Helix against helix: a minibinder on a helix-turn-helix domain

A phenylalanine on a helix gave this site its character: a broad aromatic face that a binder could cover, with charged residues close by. It belonged to a helix-turn-helix domain-containing protein from the Telluria group, and the binder was a minibinder of 69 residues. Every structure and every effect described here was calculated, with designs judged on their modelled interfaces; none was measured at the bench.

Target sequence: MEQNIPLVFGKVLRKLRLAAGLTQEELGFAADLQRKYISLLELGTQQPTLTSIVKLSVALKMRPGRILDMMDERELPAERDVGQ

Starting binder sequence: QSLYARLAERSPEMRRIWRSYRRQNPGASPEDPEVRGIFRAFIQRARERPSPEADPLVAAYERAKRELQ

Modelled complex:
């Protein structure tokens, strides 16, 4: 069950961002991260820090653990309207 | 005081975004066209969410507009 963590995270992050209707720049301001860093995360060329995951969860209005759960769901983040 | 400065005072979400923008862009003003564009983009997206009438950002924006009239 080995996965490429940066790639899986980047795919989940991109889907969450698009579902929220945010550009990379807007997510950057909402999470207090640079747009370039968000781009690298979505491409899977960098692994997120724990701090970055928390900041992104605040910006995306979800628990940090939910993002990690979606990674385990093998890139099934389309369930954005699941009750919270 | 400008509309967007009032909005940042009334909306925790916009205040957080504004603080982040200033941290990345020292010396920025709420009157800068780029800042106004970012604020408008967030407001527009909030209006497109389910139940925009109950959305706190939409409410804060309408409140800020009323205070300037």

That phenylalanine was target Phe29. In the starting model, the binder laid its second and third helices over it. From helix 2, Ile17, Ser20, Tyr21 and Gln24 packed against Phe29, while Ile38 reached it from helix 3. Around this centre, binder Glu13 paired with target Lys61, and binder Arg23 with target Asp32. Ser20 and Gln24 also hydrogen-bonded to the target backbone, at Phe29 and Leu33. Further along helix 3, binder Phe42 sat against Leu22, Glu26 and Ala30, and Arg45 bridged to Glu26 and bonded to the backbone of Gly21. This starting binder was the first template.

The first design carried Ala41Ser, on helix 3 of the binder. The alanine had only a slight contact with target Glu26. The design was predicted to bind more tightly, and it became the template. Serine's contact with Glu26 was just as slight, so the contacts did not account for the gain; a small polar group near a charged residue may have suited the spot.

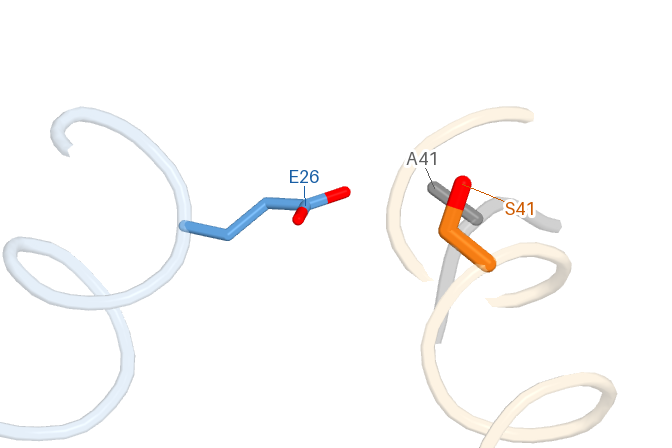
Ala41Ser in close-up, with the old side chain gray, the new one orange and target Glu26 blue. Dashes in these pictures mark polar contacts in a single prediction; the description keeps to bonds found in a majority of the models.

The second design combined Phe42Tyr and Arg49Lys. Phe42 packed against target Leu22, Glu26 and Ala30; Arg49, in a loop, lay along Lys61 despite their like charges. Predicted binding was reduced, and the template stayed. The model gave no reliable placement for the new side chains. Tyrosine's added hydroxyl may have sat poorly in a largely greasy pocket, but the two mutations could not be separated.

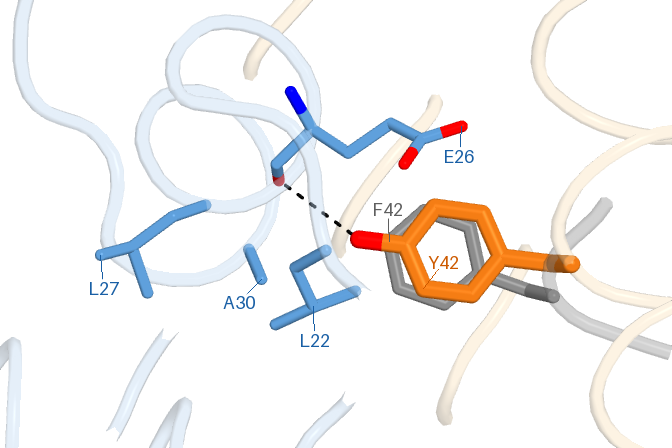
Phe42Tyr in close-up, with target Leu22, Glu26, Leu27 and Ala30.

Next came Ile38Leu, on helix 3, where the isoleucine packed against target Phe29. The predicted effect was positive, and leucine was carried forward. It packed against Phe29 as well. The two side chains are equally greasy and equal in size, differing only in where they branch, so a better fit of shape is a reasonable guess, though the contacts did not show it.

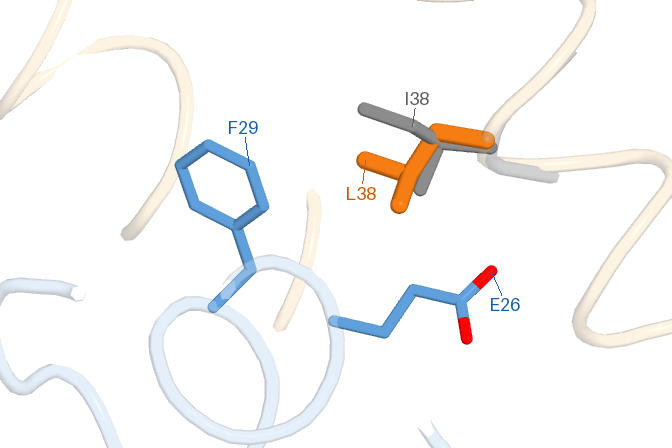
Ile38Leu in close-up, with target Glu26 and Phe29.

The following design carried Gln24Asp, on helix 2. Glutamine packed against target Phe29 and hydrogen-bonded to the backbone of Leu33. Predicted affinity fell sharply, and the template was kept. No trustworthy pose emerged for the aspartate. It is shorter than glutamine, so it probably could not cover the ring and reach Leu33 together.

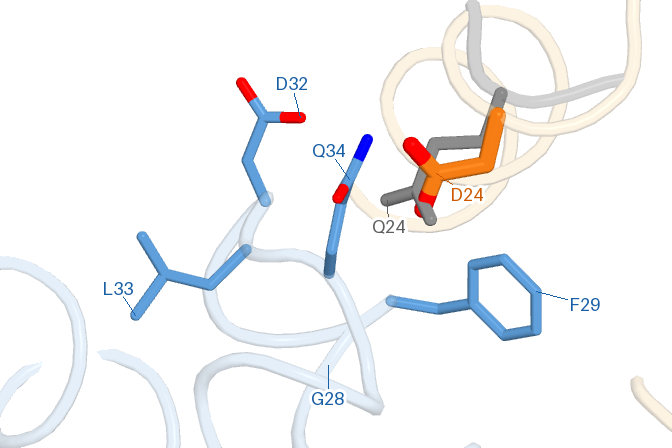
Gln24Asp laid onto the earlier design's pose, with target Gly28, Phe29, Asp32, Leu33 and Gln34.

Arg45Tyr came next, on helix 3. The arginine did several jobs: a salt bridge with target Glu26, a hydrogen bond to the backbone of Gly21, and packing against Gly21 and Leu22. The modelled interaction became much weaker, and the template did not change. The tyrosine had no dependable position. It carries no positive charge to answer Glu26, which is the likeliest reason for the loss.

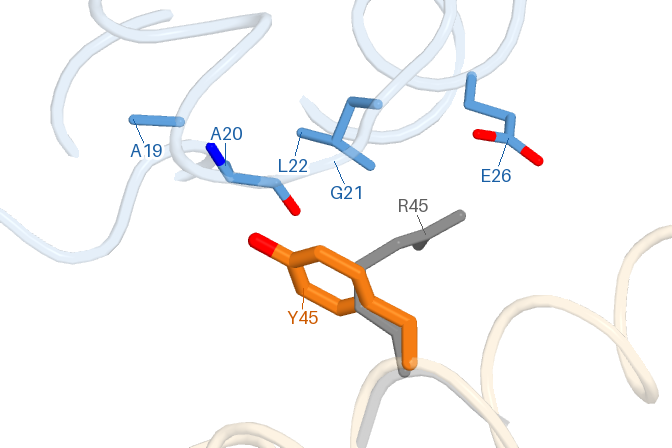
Arg45Tyr laid onto the earlier design's pose, with target Ala19, Ala20, Gly21, Leu22 and Glu26.

Another design joined Ile17Leu on helix 2 with Leu38Asp on helix 3. Ile17 packed against target Ala30, and Leu38 against Phe29. This design was predicted to bind far more weakly, and the template stood. Neither new residue was placed with confidence. A charged aspartate facing an aromatic ring is an obvious suspect, but the pairing leaves Ile17Leu's share unknown.

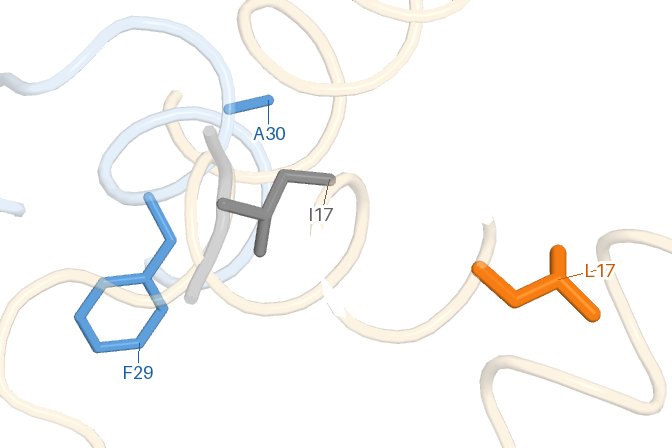
Ile17Leu laid onto the earlier design's pose, with target Phe29 and Ala30.

Position 24 returned with Gln24Asn. The template's glutamine still packed against target Phe29 and bonded to the backbone of Leu33, and asparagine keeps the same amide group on a shorter side chain. Predicted binding was again greatly reduced, so glutamine stayed. The asparagine's placement was uncertain too. Since it is neutral, charge alone cannot explain both losses at this position; insufficient length fits both.

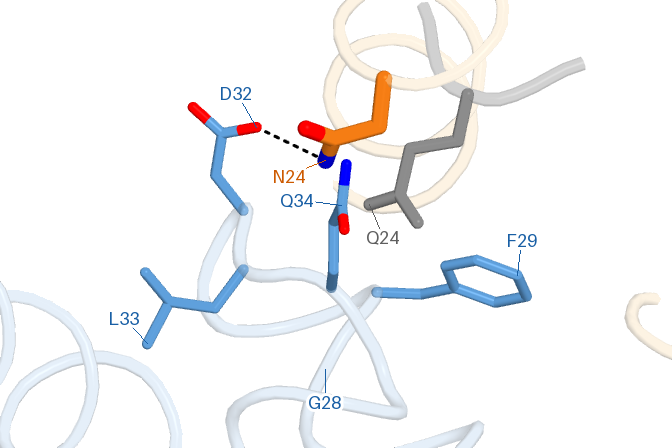
Gln24Asn in close-up, with target Gly28, Phe29, Asp32, Leu33 and Gln34.

Then two mutations arrived away from the interface: Ala54Gly in a loop and Leu68Ala on helix 4. Neither original residue had a lasting contact with the target. Predicted affinity rose, and both mutations entered the template. The new residues did not touch the target either, so the contacts offered no explanation, and the credit could not be divided.

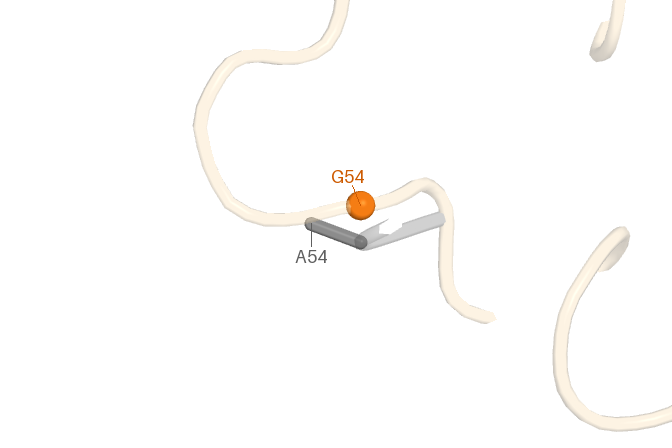
Ala54Gly in close-up, with no target residue near enough to be drawn.

Arg63Ala, also on helix 4, removed a large charged side chain that had no stable contact with the target. Predicted binding was essentially unchanged, and the template kept its arginine. Alanine made no contact either, which agrees with a position that faces away from the interface.

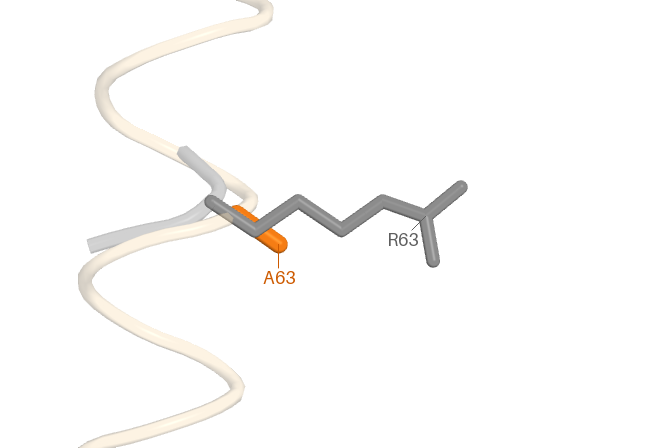
Arg63Ala in close-up, with no target residue near enough to be drawn.

The next design paired Ser29Asp, in the loop between helices 2 and 3, with Pro56Ala, on helix 4. Neither serine nor proline held a steady contact with the target. The predicted effect was strongly negative, and the template remained. Neither replacement could be placed reliably. With no contacts to lose, the cause stayed open, as did the question of which mutation mattered.

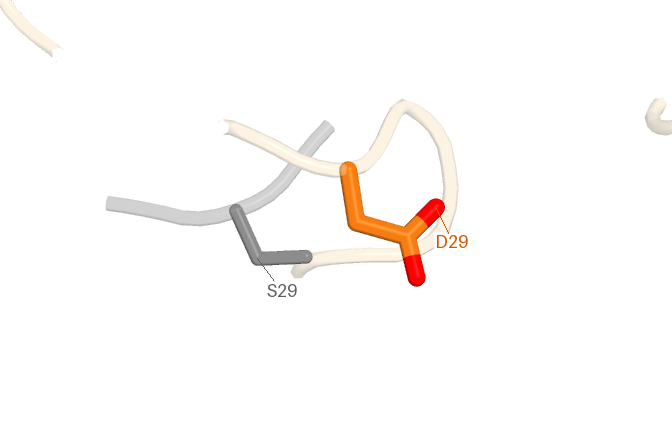
Ser29Asp in close-up, with no target residue near enough to be drawn.

Asp55Asn followed, a single change in the loop before helix 4. The aspartate had no consistent contact with the target. Even so, the design was predicted to bind much more weakly, and aspartate was retained. The asparagine had no settled pose. The mutation removes a negative charge while barely altering size, so that charge may matter, but the contacts did not say how.

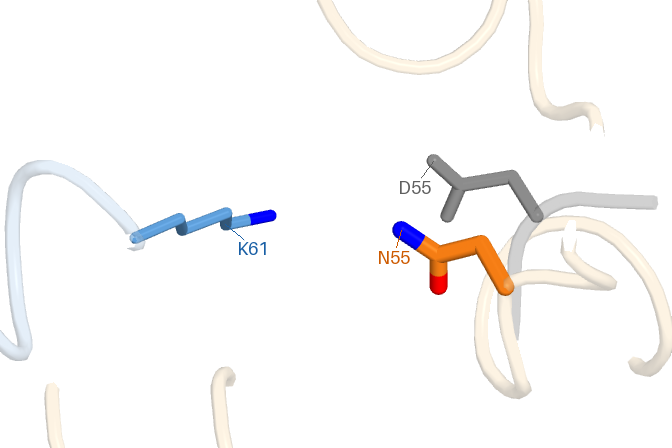
Asp55Asn laid onto the earlier design's pose, with target Lys61.

Two neighbours on helix 2 then changed together: Arg16Trp and Ile17Thr. Arg16 hydrogen-bonded to the backbone of target Ala30, and Ile17 packed against Phe29 and Ala30. The modelled interaction weakened severely, and neither mutation was kept. Both new side chains lacked a confident placement. Threonine is more polar than isoleucine and tryptophan has no charge, so either swap could have done harm.

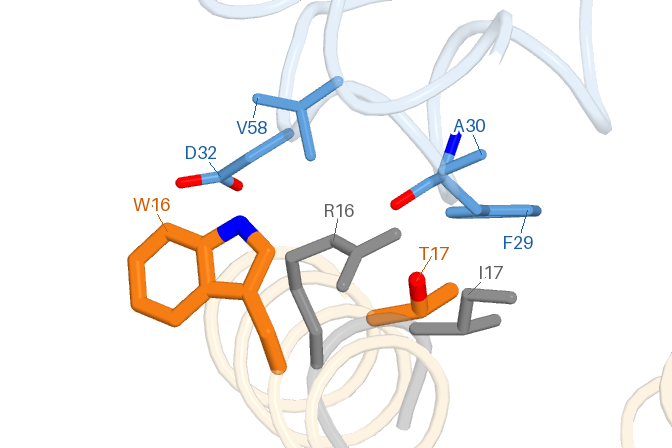
Arg16Trp and Ile17Thr laid onto the earlier design's pose, with target Phe29, Ala30, Asp32 and Val58.

Another pair was Ser20Asn on helix 2 with Arg45Phe on helix 3. Ser20 packed against target Phe29 and Asp32, hydrogen-bonding to the backbone of the first and to the second. Arg45 still held Glu26, Gly21 and Leu22. Predicted affinity dropped steeply, and the template was unaltered. Neither new side chain had a reliable pose. Phenylalanine, like the earlier tyrosine, cannot pair with Glu26, but asparagine's part was hidden.

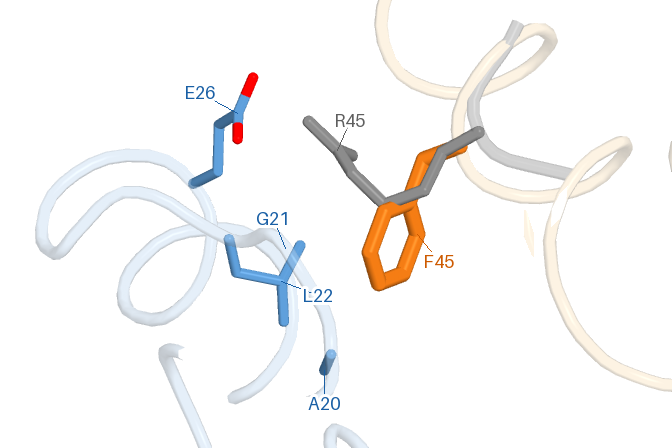
Arg45Phe laid onto the earlier design's pose, with target Ala20, Gly21, Leu22 and Glu26.

Ser20Asp tested that helix 2 position alone, with the same serine contacts to Phe29 and Asp32 at stake. The design was predicted to bind far less tightly, and serine stayed. The aspartate could not be placed with confidence. It is larger than serine, as asparagine is, and it also brings a negative charge towards target Asp32, a likely source of repulsion.

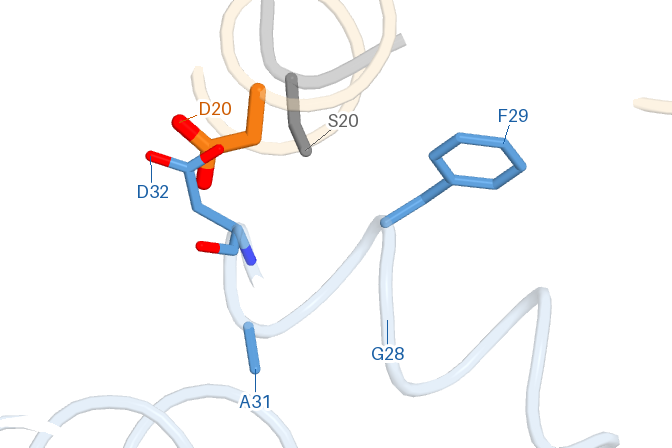
Ser20Asp laid onto the earlier design's pose, with target Gly28, Phe29, Ala31 and Asp32.

Pro30Val, in the loop between helices 2 and 3, was combined with Gly37Lys on helix 3. Neither original residue had a lasting contact with the target. Predicted binding was improved, and both mutations joined the template. The new residues stayed clear of the target too, but Ser41 now hydrogen-bonded to Glu26. That bond may have contributed; how the distant mutations favoured it, and which one counted, was not shown.

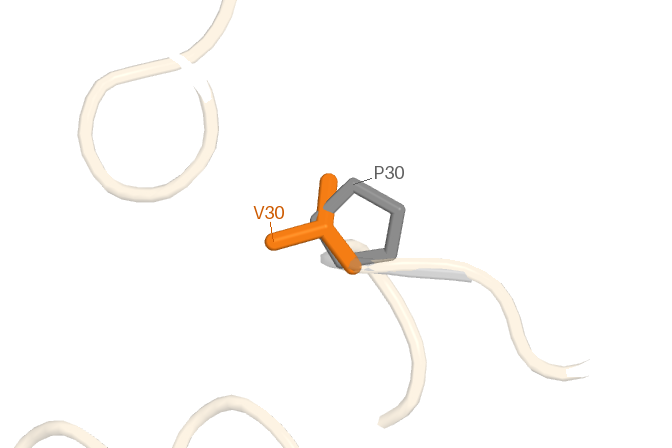
Pro30Val in close-up, with no target residue near enough to be drawn.

The next design carried Glu13Leu on helix 2 and Glu34Ser at the start of helix 3. Glu13 formed a salt bridge with target Lys61, whereas Glu34 had no steady contact. Predicted affinity declined, and the template was kept. Leucine made no stable contact, though Arg16 gained a hydrogen bond to the backbone of Ala30. The lost salt bridge is the likelier reason, with Glu34Ser's share unresolved.

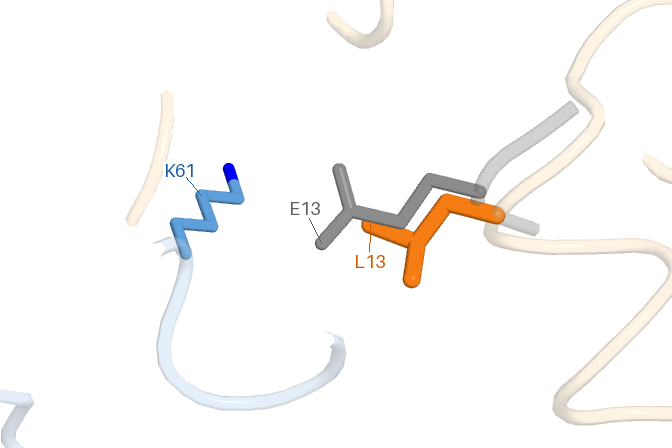
Glu13Leu in close-up, with target Lys61.

Glu13Asn changed that residue alone, again replacing the partner of Lys61. The design was predicted to bind much more weakly, so glutamate remained. Asparagine kept only a faint contact with Lys61. It is polar but uncharged, which suggests that this position needs a full negative charge.

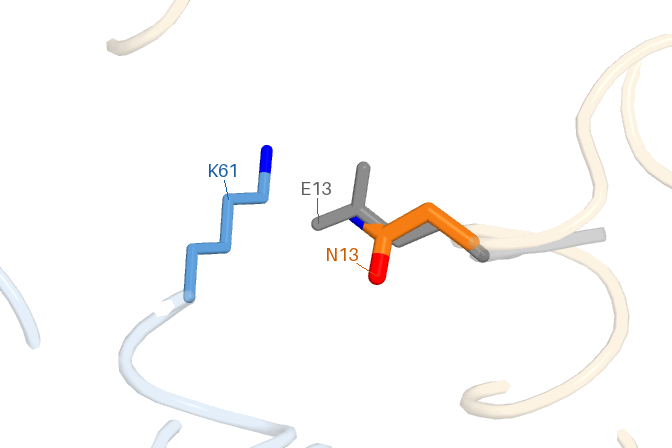
Glu13Asn in close-up, with target Lys61.

Ser29Arg put a long, positively charged side chain in the loop between helices 2 and 3, where serine had no lasting contact. The predicted effect was negligible, and the template kept serine. Arginine found no steady partner on the target, which fits the flat result.

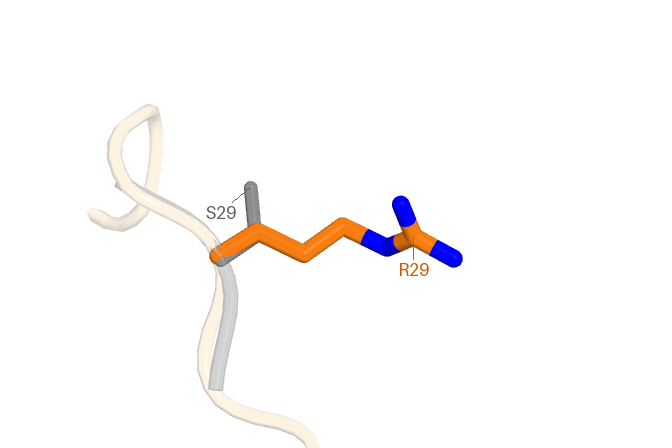
Ser29Arg in close-up, with no target residue near enough to be drawn.

The best design overall was therefore the template that had taken in Pro30Val and Gly37Lys, on top of Ala41Ser, Ile38Leu, Ala54Gly and Leu68Ala. It was predicted to bind far more tightly than the starting binder.

Final binder sequence: QSLYARLAERSPEMRRIWRSYRRQNPGASVEDPEVRKLFRSFIQRARERPSPEGDPLVAAYERAKREAQ

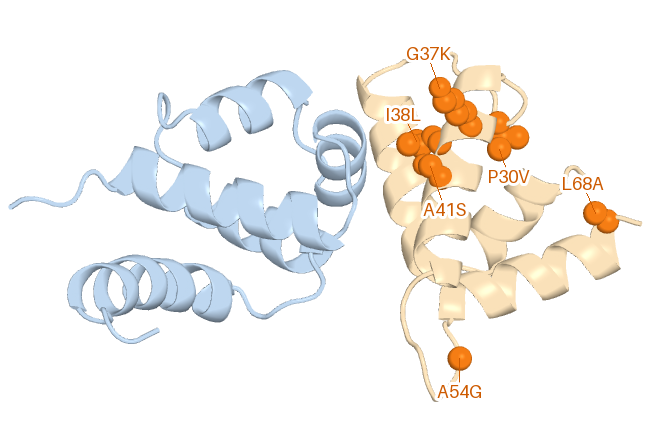
The whole final complex, with the target pale blue, the binder pale orange and the side chains that differ from the start shown as orange spheres.

What, then, did this target want from a binder? The predictions favored a greasy centre over Phe29 and Ala30, with leucine at binder position 38, phenylalanine at 42 and isoleucine at 17. The cases for 17 and 42 are softer, because their replacements were always tested in company. Around that centre, they favored glutamate at 13 for Lys61, arginine at 45 for Glu26 and the Gly21 backbone, small serine at 20, and glutamine at 24, long enough to cover Phe29 and reach Leu33. Serine at 41 also did well beside Glu26. Tyr21 on Phe29 and Arg23 on Asp32 belonged to the modelled interface throughout but were never varied. The predictions advised against shortening Gln24, removing the charge of Glu13 or Arg45, or placing a negative charge at position 20 near Asp32. Away from the contacts, they advised care: Asp55 seemed to matter for reasons the model did not reveal, while Arg63 could be changed at little cost.